# Designing a minibinder for a bacterial PIG-L family deacetylase

The target is a PIG-L family deacetylase from bacteria, possibly a single domain of the protein.

Target sequence: MEKMGEYIMVIGAHPDDELLGSAGTIKRLINEGYKVISIITALGRKEEAHHIKQLGERANQELGIEKVIFLEHTNLELECIPLHKLVKELEQLIRVYQPEKIFTHHYGDVNMDHQRTFQAVLTAARPLPNQKPIELLTFETLSSSEWERNTADKLFKPNYFVNITDTMDAKLAALHHYDVEMRDYPHPRSYEGVTHLGRVRGMTAGVEYAEAFEVVRRIWK

Starting minibinder, 94 residues: MKKSKRKKLVKKLRKLDKEFEKIHKKFAKGKLKNGKEVKKIAKKLLKVLKKAGLEDSKEYKRALRIYKNINDPYFRMYFFSAYRINQKLIRELE

The predicted pose of the binder on its target:
């Protein structure tokens, strides 16, 4: 079904997180006629922010992302700002774009910025009367999610798989714009690591490559 | 490494960077169907490094492992790993 004019949001803590978790899915959605808005909640130190923004703009333009929005929390760690401020910023963006679906970080992740981003999105996208329903899904992030404890409340338990066999190339190409953030195999944040994860999740779903998500909320309209 | 040799190496790596970029655009569009172009550019990288006297370097050894292991369906990840070697060397030597 063509979804012309409908928005999807992908919300990551740092530039490239959204690509590691969902670039293949993002490309599929764009090919299917969705407009994808990418939101980055943290840029880290101000001296690095300009360069990282340039890399992000190139990667997102190559995928065909409609817009990349950087929240300007460059001088403070996300943990140092009140959660309600981040929530308010995300609520404003949700009001503007009225997304059908939001993808963001899974909470079970050793990175505190990923955890806070999840929490802010969960709150900002809460279902309210007289508002468009929003589906919420979470992605795993290589070199972060797999290093969290395997307790029931922390373990990434994917239950929704997107076949990215036809968009795996685009995922790798987009990640290459962030090559300075990649590492050499056998580090999980390598082109090989991304490929191996895609194959493992693909095997789970009976396809060659997949991206996996844990559903917070799905809505049959 | 001598300054003049370093400059020559960087120049050759920048020519390869343009070739990597063309292949990258094909990847972004889903138009690269097999590993022939990937194997060819990995071989060019090995030749550049060999002529620069870098056969004993970590970079040459990694590029060689990549070249020897490129096959269908694995050429995709190896292309970007080889591209990373080329770009990393440019950054380090300039």
């Amino acid at each position: 079904m063509e979804k012309m004019g409908e928005y999807i949001m992908v919300i990551g803590a740092h530039p490239d997180d959204e690509l590691l978790g969902s670039a293949g899915t993002i490309k599929r959605l764009i090919n299917e006629g969705y407009k994808v808005i990418s939101i980055i909640t943290a840029l880290g130190r101000k001296e690095e922010a300009h360069h990282i923004k340039q890399l992000g703009e190139r990667a997102n333009q190559e995928l065909g992302i409609e817009k990349v929005i950087f929240l300007e929390h460059t001088n403070l760690e996300l943990e140092c700002i009140p959660l309600h401020k981040l929530v308010k910023e995300l609520e404003q963006l949700i009001r503007v774009y009225q997304p059908e679906k939001i993808f963001t970080h899974h909470y079970g992740d050793v990175n505190m910025d990923h955890q806070r981003t999840f929490q802010a999105v969960l709150t900002a996208a809460r279902p309210l009367p007289n508002q468009k329903p929003i589906e919420l899904l979470t992605f795993e992030t290589l070199s972060s999610s797999e290093w969290e404890r395997n307790t029931a409340d922390k373990l990434f338990k994917p239950n929704y798989f997107v076949n990215i066999t036809d968009t795996m190339d685009a995922k790798l190409a987009a990640l290459h714009h962030y090559d300075v953030e990649m590492r050499d195999y056998p580090h999980p944040r390598s082109y090989e690591g991304v490929t191996h994860l895609g194959r493992v999740r693909g095997m789970t779903a009976g396809v060659e490559y997949a991206e996996a998500f844990e559903v917070v909320r799905r809505i049959w309209k | 490494m001598k300054k003049s040799k370093r400059k020559k190496l960087v120049k050759k790596l920048r020519k390869l960077d343009k070739e990597f970029e063309k292949i990258h655009k094909k990847f972004a569009k889903g138009k690269l169907k097999n590993g022939k172009e990937v194997k060819k550019i990995a071989k060019k990288l090995l030749k550049v490094l060999k002529k620069a006297g870098l056969e004993d370097s970590k970079e040459y050894k990694r590029a060689l492992r990549i070249y020897k292991n490129i096959n269908d369906p694995y050429f995709r990840m190896y292309f970007f790993s080889a591209y990373r070697i080329n770009q990393k060397l440019i950054r380090e030597l300039e």

The site on the target is mostly helical. It combines acidic residues (Glu62, Asp169, Asp179, Asp184, Glu192) with nonpolar and aromatic ones (Leu172, Ala173, His176, Tyr191) and the basic Arg183 and Arg199.

All structures are modeled, and every binding outcome is predicted from them rather than measured. Each candidate makes one substitution in the reference, the best design so far.

## 1. A28L

What happens when leucine replaces Ala28 in binder helix 1?

Result: Predicted affinity is about the same, and Ala28 stays. Alanine rests against target Glu62, whereas leucine only grazes Glu62 and Ala173. Binder His24 loses its contacts with target Ala173 and His177, while binder Tyr74 gains a hydrogen bond to target Arg199, so these changes may cancel.

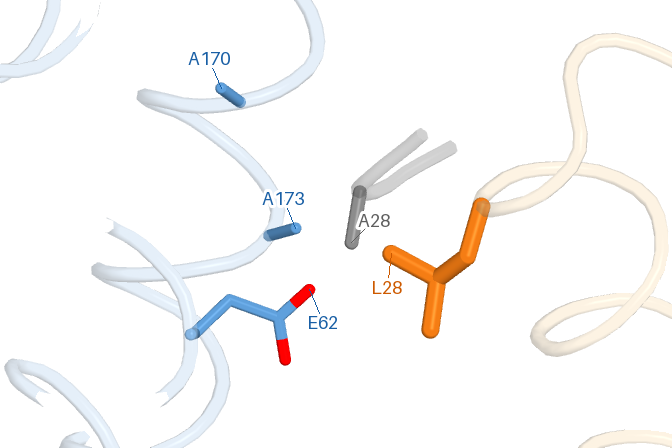
A28L near target Glu62, Ala170 and Ala173, with the old side chain gray, the new one orange and target residues blue. Here and below, any dashes link polar atoms that lie close in one sampled model; the description keeps to bonds found in a majority of the models.

## 2. H24V

How does valine compare with His24 in binder helix 1?

Result: H24V is computed to be neutral and is not kept. Histidine hydrogen-bonds to the backbone of target Ala173 and touches His176 and His177, while valine reaches only His176. Binder Glu21 takes over from Gln87 in hydrogen bonding to that residue, suggesting that the interface can rearrange to compensate.

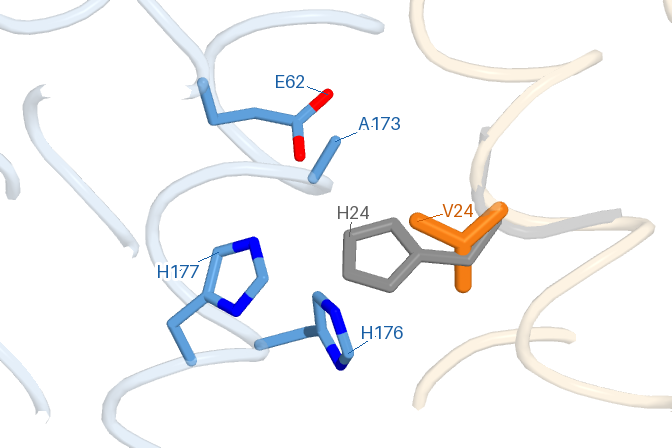
H24V beside target Glu62, Ala173, His176 and His177.

## 3. F80K

What follows from exchanging Phe80 in binder helix 4 for lysine?

Result: Predicted affinity falls sharply, so Phe80 remains. Its ring lies against target Leu172, Ala173, His176 and Tyr191. With lysine, the binder cannot be placed reliably on the target, probably because a flexible, charged chain is a poor match for this largely nonpolar patch.

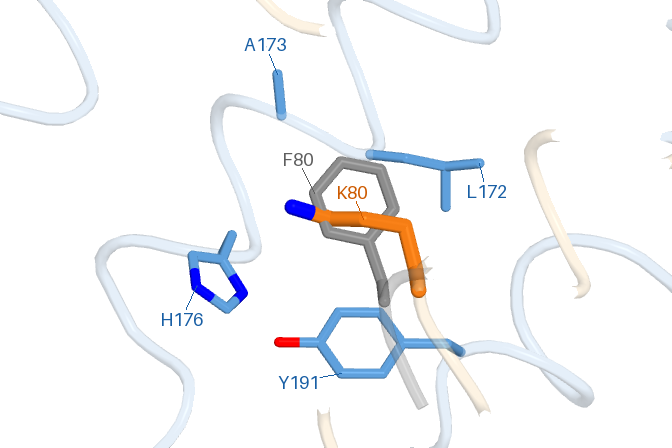
F80K with target Leu172, Ala173, His176 and Tyr191.

## 4. R91K

Does it matter whether position 91 in binder helix 4 is arginine or lysine?

Result: R91K leaves predicted affinity essentially unchanged, and the reference stands. Arginine forms a salt bridge with target Asp179 and touches Val180, while lysine makes no lasting contact. Those interactions apparently contribute little.

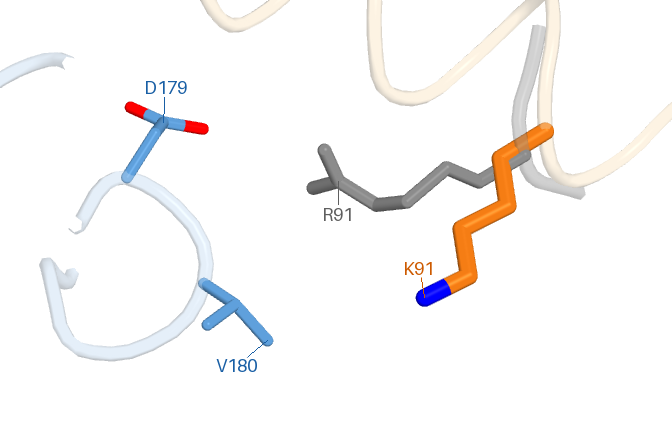
R91K near target Asp179 and Val180.

## 5. F27I

What is the effect of isoleucine in place of Phe27 in binder helix 1?

Result: Predicted affinity rises, and this candidate becomes the reference. Both side chains lie against target Asp169, but binder Tyr74 now touches and hydrogen-bonds to target Arg199. The more compact isoleucine may let the binder settle differently.

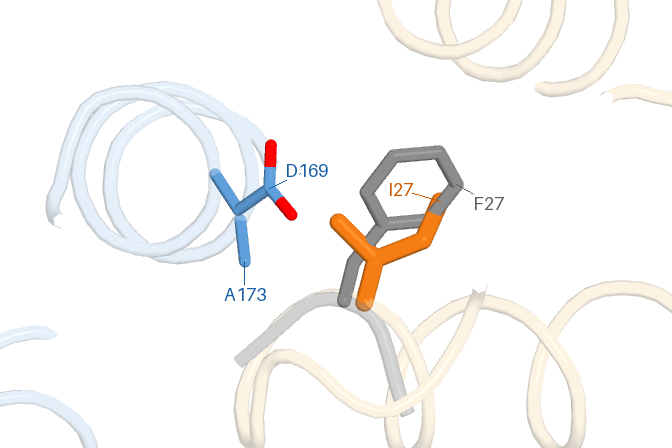
F27I beside target Asp169 and Ala173.

## 6. I27L

How does the binder fare when Ile27 becomes its isomer, leucine?

Result: The substitution is computed to be unfavorable, so Ile27 stays. Either residue meets target Asp169, and the contacts do not explain the difference. Isoleucine's branching close to the backbone may fit better.

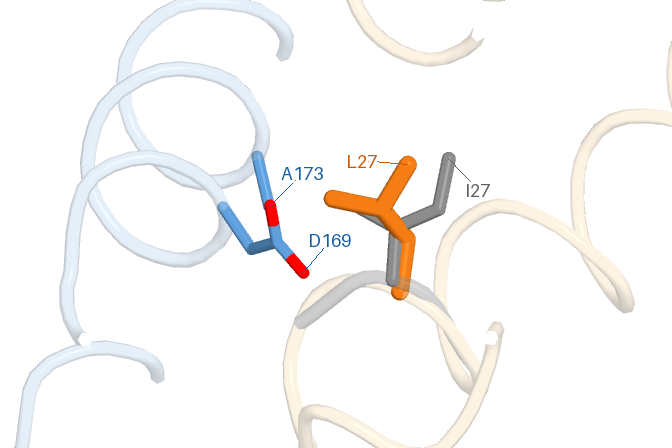
I27L beside target Asp169 and Ala173.

## 7. M77R

What does arginine do in place of Met77 in binder helix 4?

Result: Predicted affinity falls, and the candidate is set aside. Methionine spans target Tyr191, Glu192, Thr195 and His196, whereas arginine retains only Glu192 and Thr195. A new salt bridge from binder Arg62 to target Glu192 does not make up the difference. A slender, uncharged chain seems to suit this spot.

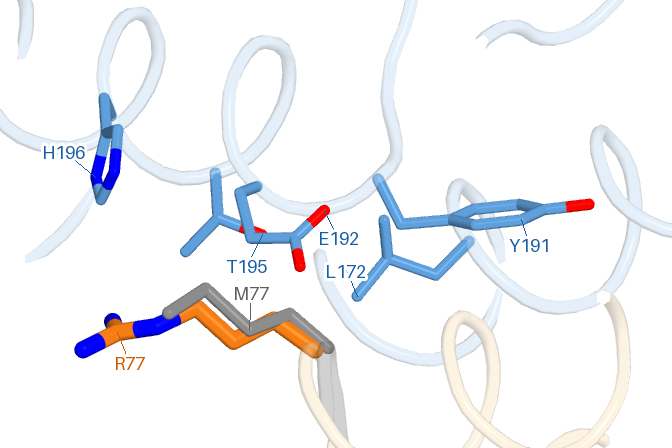
M77R among target Leu172, Tyr191, Glu192, Thr195 and His196.

## 8. R84H

What comes of changing Arg84 in binder helix 4 to histidine?

Result: R84H is computed to be favorable and joins the reference. Arginine forms salt bridges with target Asp179 and Asp184 and hydrogen-bonds to the backbone of Asp179 and Met182, but it sits close to the positive Arg183. Histidine hydrogen-bonds to both aspartates and still lies against target Tyr191. It plausibly keeps the polar pairing while easing charge repulsion. Elsewhere, binder Met77 loses contact with target His196.

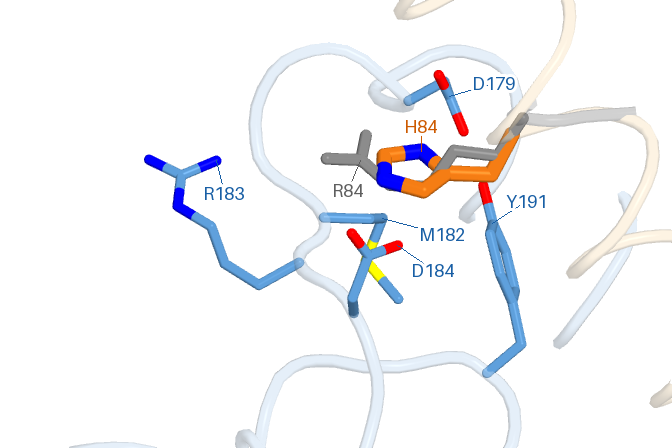
R84H among target Asp179, Met182, Arg183, Asp184 and Tyr191.

## 9. Y74D

How does aspartate perform in place of Tyr74, in a binder loop?

Result: Predicted affinity rises, and Y74D is carried forward. Tyrosine leans on target Thr195 and Arg199, hydrogen bonding to the latter. Aspartate instead forms a salt bridge with Arg199 and a hydrogen bond to target Tyr209. A smaller polar residue may suit this position, though the gain need not come from its charge.

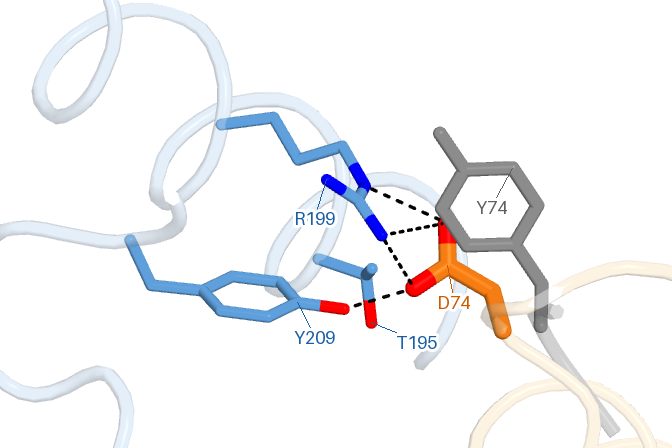
Y74D near target Thr195, Arg199 and Tyr209.

## 10. R76A

What happens when Arg76 in binder helix 4 becomes alanine?

Result: This candidate is computed to be favorable and becomes the reference. Alanine still touches target Asp169 but gives up arginine's salt bridge to it, so contacts alone do not account for the gain. Confining a long, charged side chain here may cost more than the bridge returns.

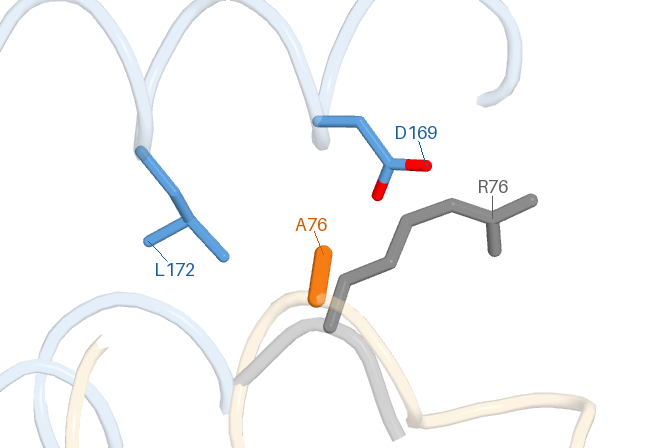
R76A beside target Asp169 and Leu172.

## 11. A28I

How does isoleucine compare with the binder's Ala28?

Result: With A28I, predicted affinity falls, and alanine is retained. Both residues touch target Glu62, but binder His24 now loses target His177, and binder Ile27 loses target Asp169. Bulk branching close to the backbone may displace helix 1 in a less tolerable way than leucine does.

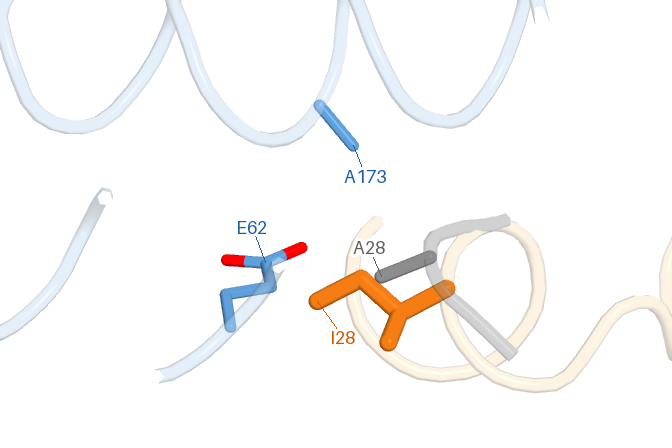
A28I near target Glu62 and Ala173.

## 12. A63L

What is the effect of leucine in place of Ala63 in binder helix 3?

Result: Predicted affinity holds steady, and the reference is unchanged. Neither residue makes consistent contact with the target, which probably explains why the added bulk matters little.

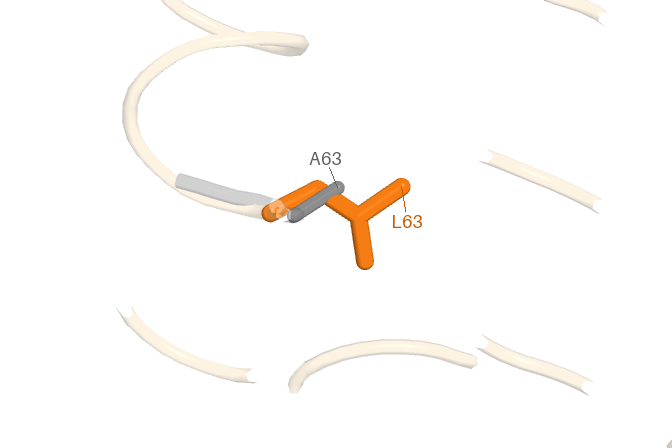
A63L, with no target residue close enough to be drawn.

## 13. M77Y

What follows when the binder's Met77 becomes tyrosine?

Result: M77Y is computed to be unfavorable, so methionine stays. Both residues contact target Glu192 and Thr195, but with tyrosine, binder Asp74 lies near the similarly charged target Glu208. That repulsion, or the rigid ring's fit, could be responsible.

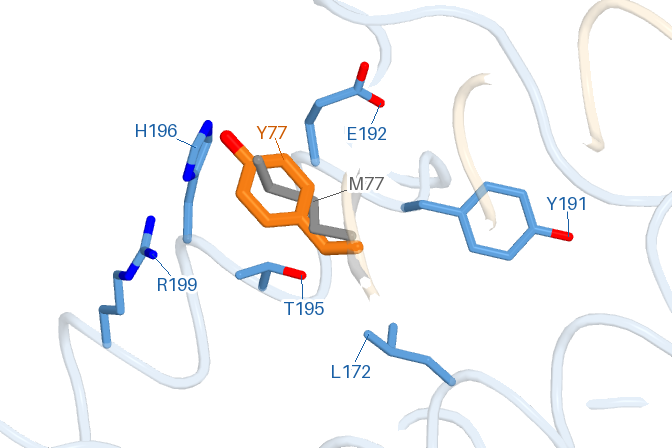
M77Y among target Leu172, Tyr191, Glu192, Thr195, His196 and Arg199.

## 14. I27N

How does asparagine fare in place of the binder's Ile27?

Result: Predicted affinity falls steeply, and Ile27 is kept. Asparagine only brushes target Asp169, where isoleucine sits firmly. Binder His24 loses its hydrogen bond to target Ala173 and its contact with His177, and binder Ala28 parts from target Glu62. Nonpolar packing at position 27 appears to help seat helix 1.

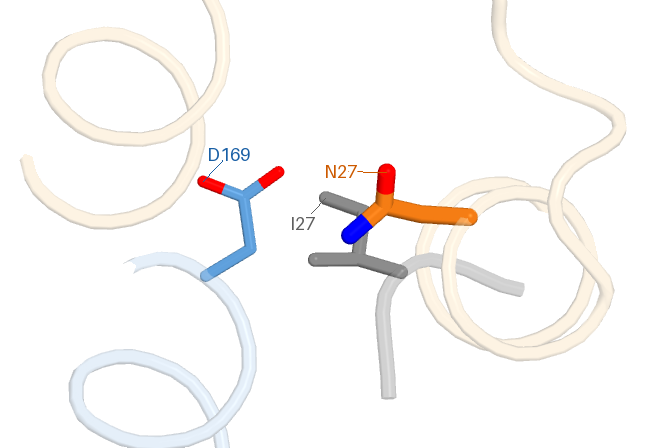
I27N beside target Asp169.

## 15. D74Q

What does glutamine do in place of the binder's Asp74?

Result: The substitution is computed to be roughly neutral, and Asp74 remains. The salt bridge to target Arg199 gives way to glancing contacts with Thr195, Arg199 and Tyr209. This suggests that the gain from Y74D owes more to replacing tyrosine than to adding a charge.

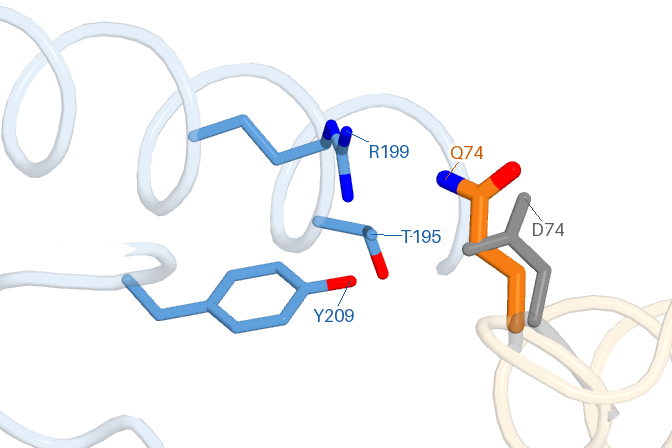
D74Q near target Thr195, Arg199 and Tyr209.

## The best design and what the target wants

The best design carries F27I/Y74D/R76A/R84H, and its predicted affinity is far above that of the start.

Final sequence: MKKSKRKKLVKKLRKLDKEFEKIHKKIAKGKLKNGKEVKKIAKKLLKVLKKAGLEDSKEYKRALRIYKNINDPDFAMYFFSAYHINQKLIRELE

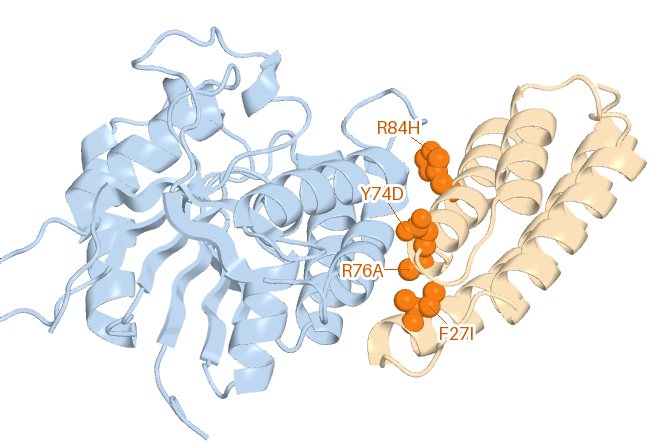
The final complex, with the target pale blue, the binder pale orange and side chains that differ from the start as orange spheres.

The predictions favor an interface built on binder helix 4. Aromatic Phe80 covers the patch around target Leu172 and Tyr191, flexible Met77 lies against target Glu192 and Thr195, and His84 hydrogen-bonds to target Asp179 and Asp184. Facing target Asp169, they favor isoleucine at binder position 27 and alanine at 76. Alanine suffices at 28, and either aspartate or glutamine suits 74.

They disfavor lysine at binder position 80, arginine or tyrosine at 77, isoleucine at 28, and leucine or especially asparagine at 27. Although the site is acidic, side chains that fit it closely are generally predicted to serve better than long, positively charged ones.